Designing a nanobody against a cyanobacterial DUF5666 domain

A methionine in a loop of the target, its side chain flexible and greasy, is the landmark of this site. The target is a DUF5666 domain-containing protein from Cyanophyceae, possibly just one domain of it, and the binder is a nanobody. Every structure and outcome here comes from computation, and none has been measured.

Target sequence: MIEVTGTIDKQDVGVGTWVIKATDGTVYELRQLPNDLKQKGLKAVVTGTVLEDAMSIAMVGPILSVTKAATL

Starting nanobody: QVQLVETGGGSVQAGDSLTLSCAASERLSSLSRIGWYRQVPGKEREPVAALSIRRDTPNYADSVEGRFTISRDNAKNTMYLRMSSLKPEDTAVYYCAALERYYERPSQVYWGQGTQVTVSS

Co-folded model of the target and the binder:
């Protein structure tokens, strides 16, 4: 379980992929991001679990399954 | 740091086959995913293929499925993209990519410098 602070974005990779660009520079591909946070440029804090075994054709970064999220 | 070096690009004719190689500076077992992207000048990079290291499960873009095969050789720390039945629309610069396993923080995506593939009709 990790907490990530950053900026929400949508990457045009495959069918479009929601990410969080963390303040430390890491980009996370997001799974189960709440719909009200699906907004490019939104500052947010997300909490979740890194899915090491999940498959994605996108080479954006580690995949984070969101369990809790809030806007800043 | 993971360094990636692509080789095997070149010019071929439609219908030919070509295999790209990507040598990694780290053991492949220390990576989460490996993959290939391509870029046509003036367009965005697009994903071509990816391979989960732990699951050994490939994934392909619709445009190349059935024609391209991603694979690896752990002993040589090298990944491959075997491209068959090549078409002129496969002409692009091909980049290999690797994602470190998250538990070895920080987790980042590393890219090669790219290799040109040109397919003539």
């Amino acid at each position: 379980m990790i907490e990530v602070t950053g900026t929400i974005d949508k990457q045009d990779v495959g069918v479009g992929t929601w990410v969080i660009k963390a303040t430390d520079g890491t980009v996370y591909e997001l799974r189960q991001l709440p719909n009200d946070l699906k907004q490019k440029g939104l500052k947010a804090v997300v909490t979740g679990t890194v899915l090491e075994d999940a498959m994605s054709i996108a080479m954006v970064g580690p995949i984070l399954s969101v369990t809790k999220a809030a806007t800043l | 740091q993971v360094q990636l070096v692509e080789t095997g690009g070149g010019s071929v004719q439609a219908g030919d086959s070509l295999t790209l190689s990507c040598a990694a500076s780290e053991r492949l077992s220390s990576l989460s995913r490996i993959g290939w992207y391509r870029q046509v000048p003036g367009k965005e990079r697009e994903p071509v293929a990816a391979l989960s290291i732990r699951r050994d499960t490939p994934n392909y873009a619709d445009s190349v499925e059935g024609r391209f095969t991603i694979s690896r050789d752990n002993a040589k720390n090298t990944m491959y993209l075997r491209m068959s039945s090549l078409k002129p629309e496969d002409t692009a610069v091909y980049y290999c990519a690797a994602l470190e396993r998250y538990y070895e923080r920080p987790s980042q995506v590393y890219w090669g410098q790219g290799t040109q593939v040109t397919v003539s009709s």

Numbering runs sequentially along each chain, without an antibody scheme. That methionine is target Met59, initially surrounded by binder Arg33, Tyr37, Ala97, Val109 and Trp111. Nearby lie the target's acidic Glu52 and Asp53 and a strand surface bearing Tyr28 and Val50. All mutations are in the binder, and each variant is built on, and compared with, the best design so far.

What happens with S32K and G35S in CDR1, R54L in CDR2 and L99V in CDR3? Prediction: the variant ranks far lower. Originally, binder Ser32 hydrogen-bonds to target Glu52, Arg54 forms a salt bridge with target Asp53, Leu99 rests on target Gly61 and Pro62, and Gly35 grazes Met59. The variant has no reliable placement, so its contacts cannot identify a culprit.

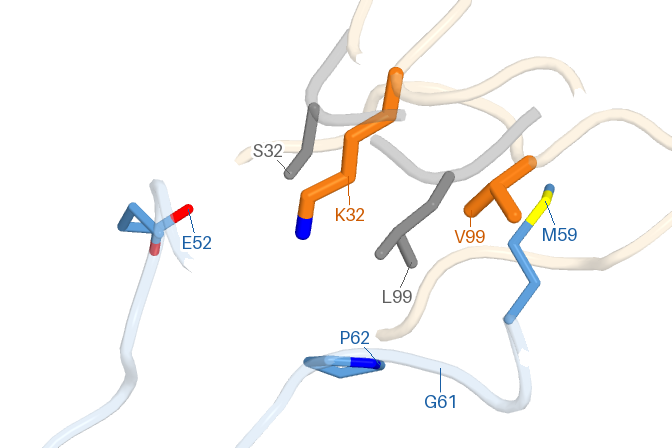
L99V and S32K near target Glu52, Met59, Gly61 and Pro62, with old side chains gray, new ones orange and target residues blue. Each close-up shows one of several predicted models, with close polar atoms joined by dashes; the discussion ignores those that don't recur across predictions.

How does G35D fare with Y102G in CDR3? Prediction: it ranks lower. Binder Tyr102 lay against target Tyr28, Val50 and Pro62, hydrogen-bonding to Tyr28 and, through its backbone, to Glu52. Glycine keeps none of this, Asp35 presses against target Met59, and the binder shifts. Losing the ring plausibly hurts, as might a charge beside methionine.

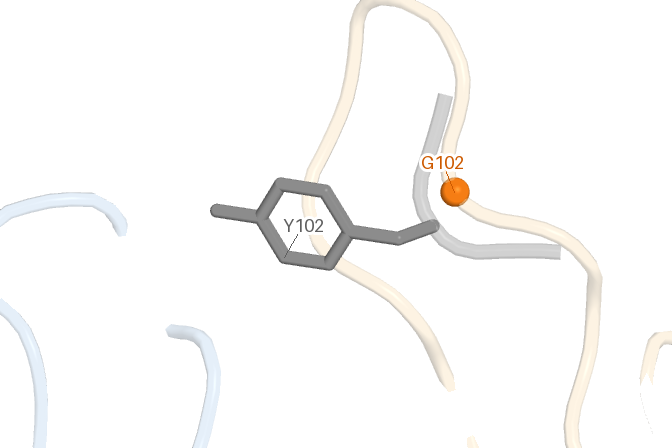
Y102G, with the old binder laid onto the new pose and no target residue near enough to draw.

What about tyrosines in CDR2 and CDR3, R54Y and V109Y? Prediction: predicted affinity falls sharply, and the binding mode becomes uncertain. Tyrosine cannot replace the salt bridge to target Asp53, and it may be too bulky where valine met target Met59 and Val60.

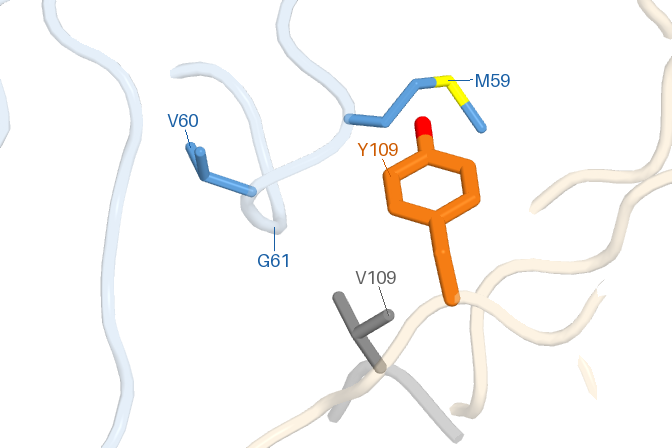
V109Y beside target Met59, Val60 and Gly61.

Suppose we combine S52F in CDR2 with A98Y, S107M and V109I in CDR3? Prediction: this ranks much lower, without a dependable pose. Binder Ser52 had skimmed target Met55, Ala98 target Met59, and Ser107 target Thr26 and Pro62. All the replacements are larger, so crowding is a reasonable guess.

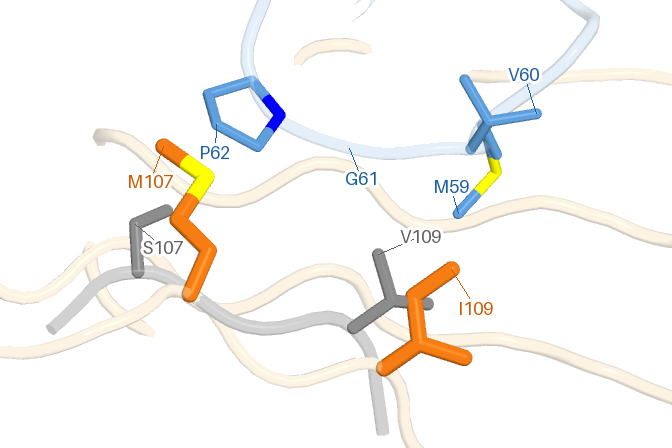
V109I and S107M near target Met59, Val60 and Pro62.

What do S32K and R54Y do as a pair? Prediction: predicted affinity decreases steeply. The serine that bonded to target Glu52 and the arginine that paired with Asp53 are both gone, and no trustworthy complex emerges. Lysine near an acid sounds attractive, but charge helps only if the geometry fits.

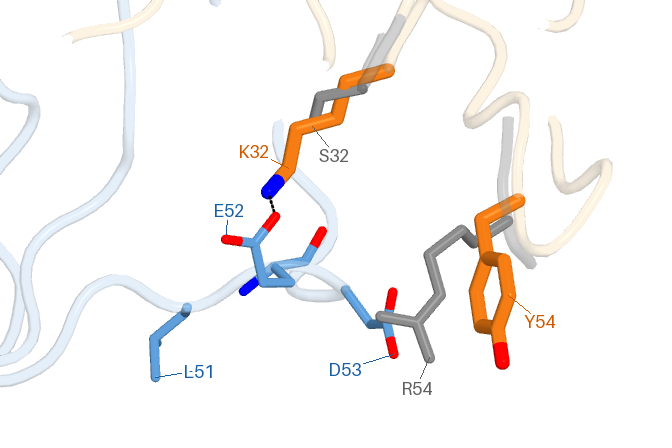
S32K and R54Y by target Leu51, Glu52 and Asp53.

And G35Y with R101Y in CDR3? Prediction: the variant ranks far lower, its placement unresolved. Binder Arg101 had leaned on target Glu52, so a positive charge leaves an acidic neighborhood. Meanwhile, a ring replaces glycine close to target Met59, where room may be scarce.

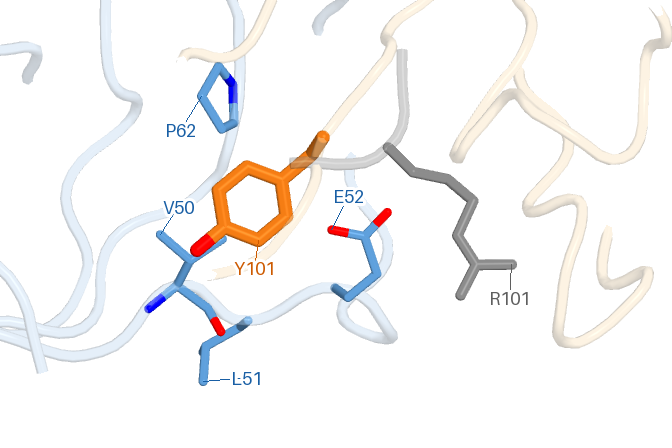
R101Y laid onto the earlier pose, near target Val50, Glu52 and Pro62.

Where do R33L in CDR1 and N59H in CDR2 take us? Prediction: predicted affinity falls. Binder Arg33 donated hydrogen bonds to the backbone of target Ser56, Ala58 and Gly61, whereas leucine offers only nonpolar contact with Met55 and Met59. Binder His59 keeps target Met55 and adds Ile57. New bonds from binder Tyr37 and Arg54 apparently cannot compensate, and Ser32 and Tyr102 lose theirs to target Glu52.

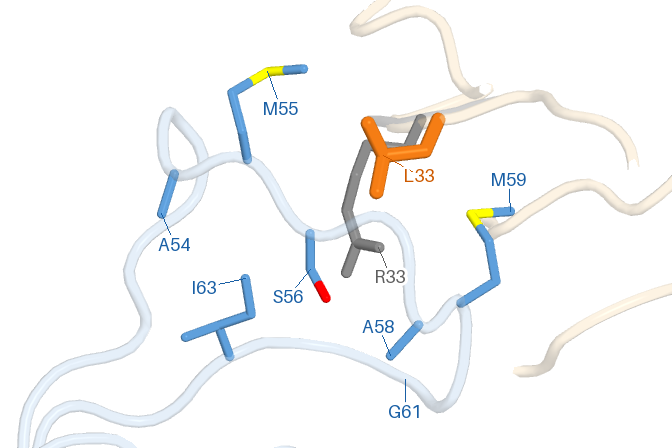
R33L among target Met55, Ser56, Ala58, Met59 and Gly61.

What if we introduce two charges, S32R and Y102D? Prediction: a large decrease in predicted affinity follows. No pose is credible, but aspartate seems ill suited to the nonpolar patch at target Val50 and Pro62, and may repel Glu52, the former partner of binder Ser32.

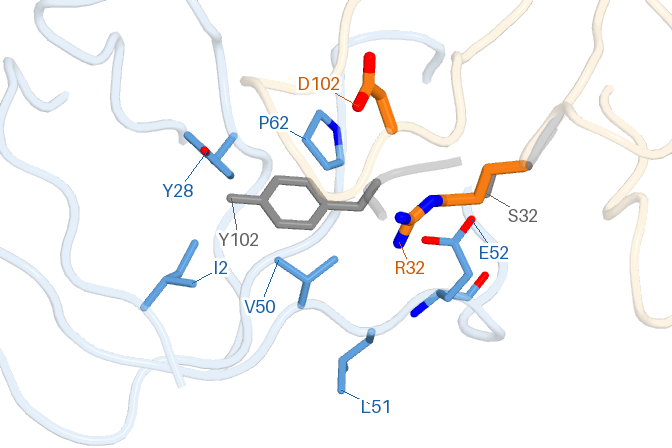
Y102D and S32R laid onto the earlier pose, near target Tyr28, Val50, Glu52 and Pro62.

How about I34W in CDR1 with L99N? Prediction: it ranks much lower and finds no settled position. Polar asparagine replaces the leucine covering target Gly61 and Pro62. Ile34 only brushed target Met59, so tryptophan might instead disturb the nanobody's own fold.

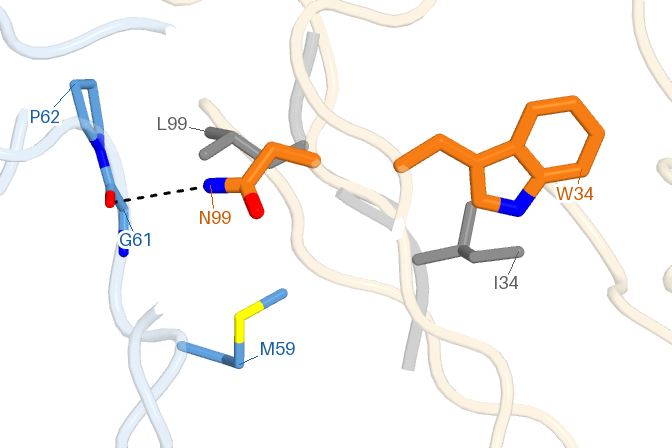
L99N and I34W near target Met59, Gly61 and Pro62.

What comes of S32P with R55L in CDR2? Prediction: predicted affinity decreases. Proline gives up the bond to target Glu52, and Leu55 still touches target Asp53 but cannot bond to its backbone as arginine did. Binder Arg33 also loses its bonds to target Ser56 and Gly61, perhaps because proline reshapes CDR1.

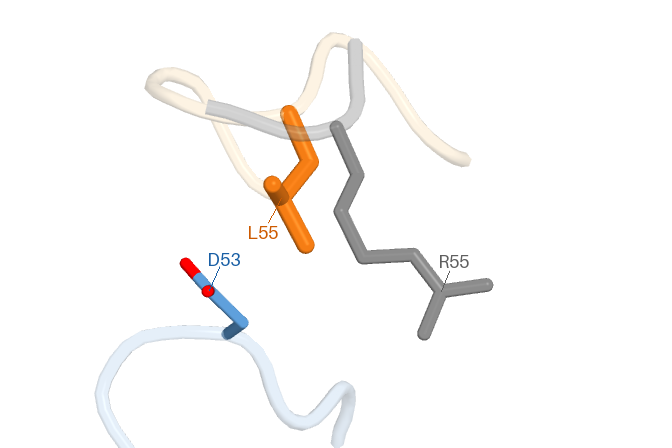
R55L next to target Asp53.

What if neighboring CDR1 residues change together, S32I and R33V? Prediction: predicted affinity falls a long way, leaving the pose in doubt. Neither side chain can hydrogen-bond, so the earlier links to target Glu52 and the loop backbone cannot be reproduced.

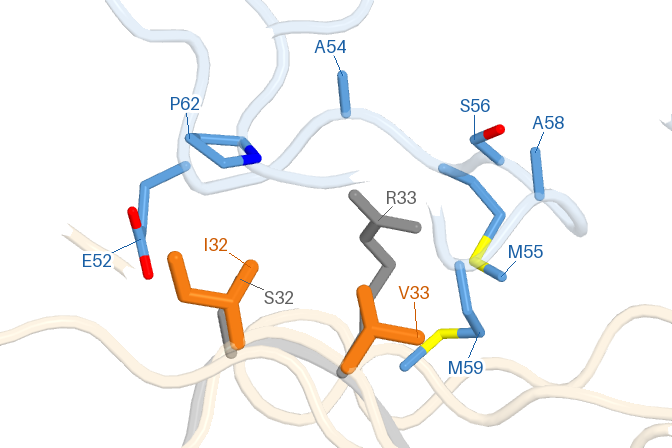
R33V and S32I laid onto the earlier pose, near target Glu52, Ser56, Ala58 and Met59.

How does CDR3 take R105Y and V109P? Prediction: the variant ranks about the same and is not kept. Arg105 had no stable partner, and tyrosine just reaches target Thr26. Proline loosens the hold on target Met59 and Val60. Elsewhere, binder Arg33 gains target Ile63 and Ser107 bonds to Thr26, while bonds to Glu52 disappear, so gains and losses may cancel.

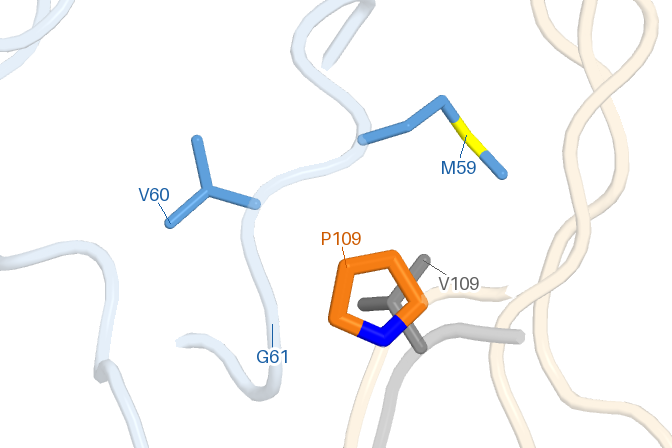
V109P beside target Met59, Val60 and Gly61.

What is the effect of R33K, A50K in CDR2, and A98T and L99A? Prediction: it ranks far lower, with no convincing arrangement. Lysine keeps arginine's charge but lacks its broad hydrogen-bonding head. Another lysine lands where Ala50 met nonpolar target Ile57, and alanine offers target Gly61 less cover than leucine. Any of these, or threonine near Met59, could contribute.

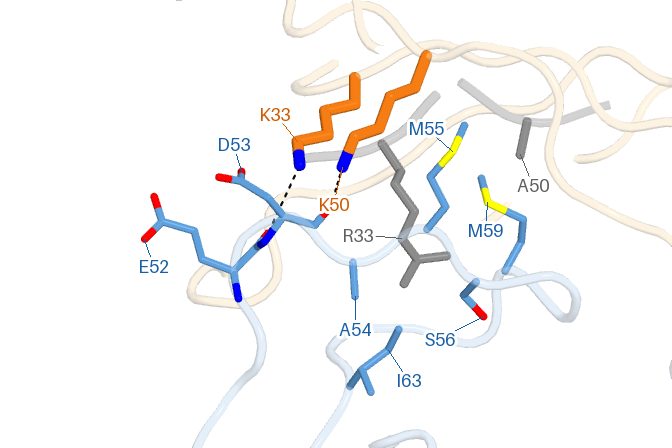
R33K and A50K near target Asp53, Met55, Ser56 and Met59.

What do A97T and L99I do in CDR3? Prediction: predicted affinity rises, making this the best design so far. Threonine keeps alanine's contact with target Met59, while isoleucine keeps target Gly61 and trades Pro62 for Met59. Binder Arg33 gains target Ile63, although Val109 lets go of Met59 and Val60. The branched pair may cradle the methionine more snugly, but neither is tested alone.

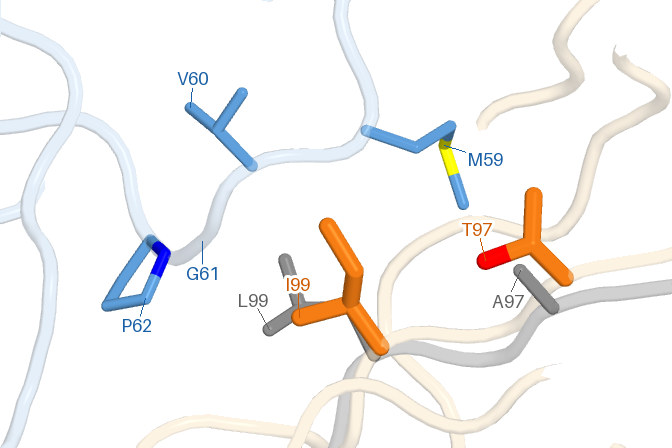
L99I and A97T around target Met59, Val60, Gly61 and Pro62.

With those in place, what about S52T and S107A? Prediction: the variant ranks higher, and both mutations carry forward. Ser52 only skimmed target Asp53, whereas threonine sits against Met55. Ala107 settles onto target Pro62, which serine had merely grazed. Small nonpolar additions seem to suit these surfaces, even as binder Ser32 loses a bond to the backbone of target Glu52.

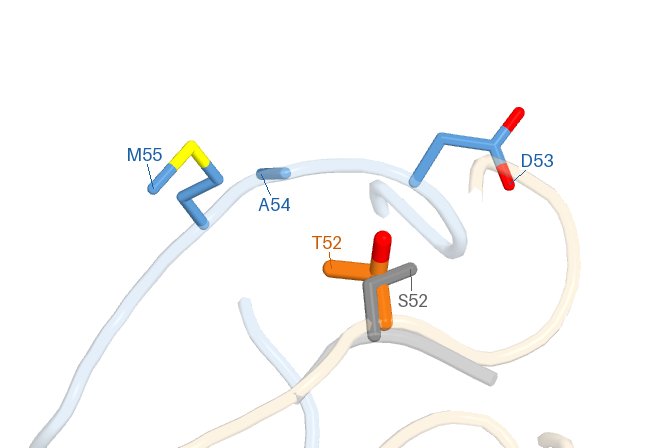
S52T beside target Asp53, Ala54 and Met55.

What follows from L31F in CDR1 with Y102F, Y103R and Q108P in CDR3? Prediction: predicted affinity increases, and this becomes the best design so far. By now Tyr102 has no hydrogen bond to target Tyr28, so its hydroxyl may be dispensable. Phenylalanine retains target Ile2, Tyr28, Val50 and the backbone bond to Glu52, and adds Pro62, which binder Ala107 releases. Binder Arg105 gains target Ile2 and the Glu3 backbone. The other mutated positions make no lasting target contact before or after, but could act indirectly, so credit cannot be assigned.

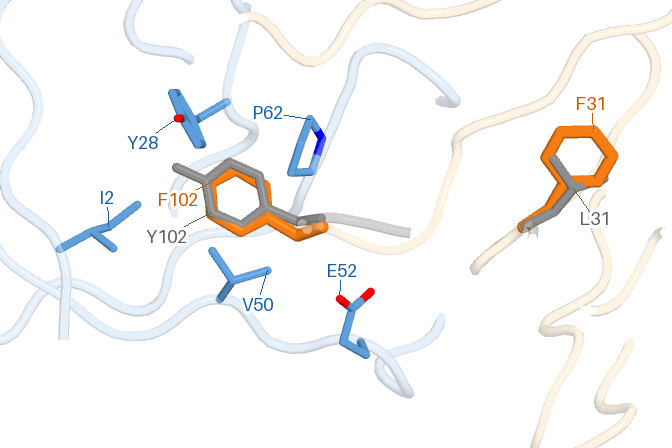
Y102F and L31F, with target Ile2, Tyr28, Val50, Glu52 and Pro62.

What happens on adding T57K in CDR2 and E104R in CDR3? Prediction: predicted affinity is essentially unchanged, and neither is retained. Lysine lies against target Met55 as threonine did, and position 104 stays disengaged. Binder Arg101 picks up target Glu52, but the added charges find no steady acidic partner.

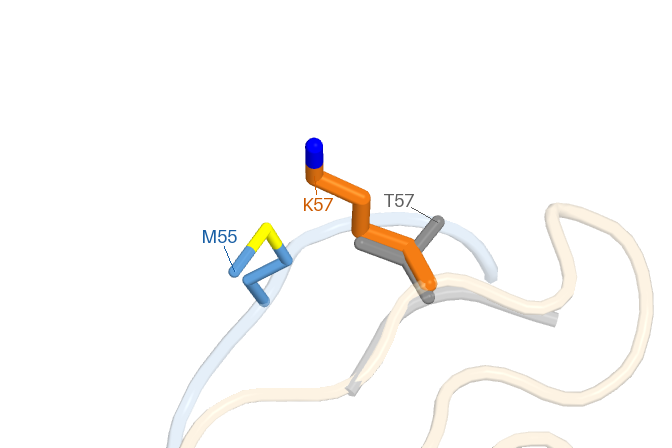
T57K against target Met55.

And how do G35R and I99Y fare? Prediction: the variant ranks far lower and cannot be placed reliably. Gly35 lay just at the edge of target Met59, and Ile99 fitted against Met59 and Gly61. Such large replacements probably overfill that space.

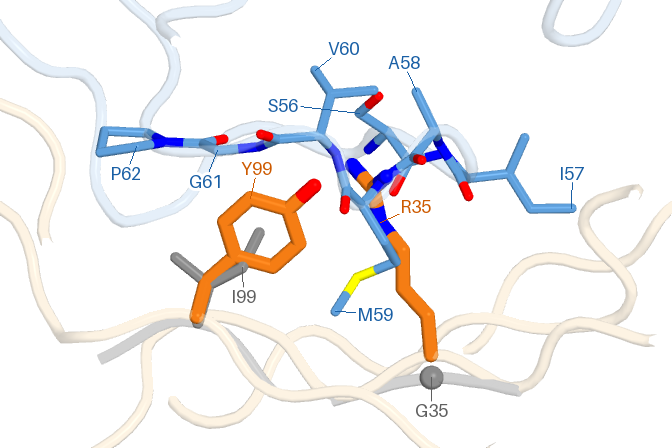
I99Y and G35R laid onto the earlier pose, near target Ile57, Met59 and Gly61.

The best design overall carries L31F, S52T, A97T, L99I, Y102F, Y103R, S107A and Q108P. It ranks far higher than the start, and its interface is predicted with confidence.

Final nanobody: QVQLVETGGGSVQAGDSLTLSCAASERLSSFSRIGWYRQVPGKEREPVAALTIRRDTPNYADSVEGRFTISRDNAKNTMYLRMSSLKPEDTAVYYCTAIERFRERPAPVYWGQGTQVTVSS

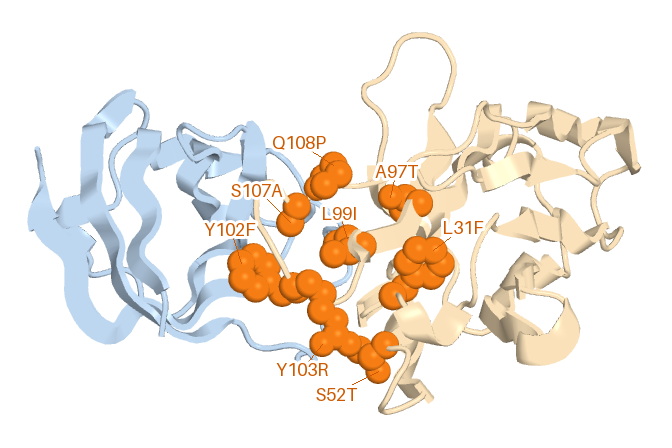
The final complex, target pale blue and binder pale orange, with side chains that differ from the start as orange spheres.

So what does this target want? The predictions favor a close fit around its Met59, supplied by binder Tyr37, Ala50, Thr97 and Ile99, with Arg33 hydrogen-bonding to the loop's backbone. They favor an aromatic ring at binder position 102 over target Ile2, Tyr28, Val50 and Pro62, arginines at 54 and 55 beside target Asp53, and small side chains at 52, against target Met55, and at 107.

They disfavor replacing binder Gly35 or Arg33, removing the ring at 102, and putting polar, smaller or much larger residues at 99. Variants changing Ser32 also rank lower, although its hydrogen bond is absent from the final design. Since mutations always came in groups, these preferences are inferences about combinations, and whether any design really binds remains unknown.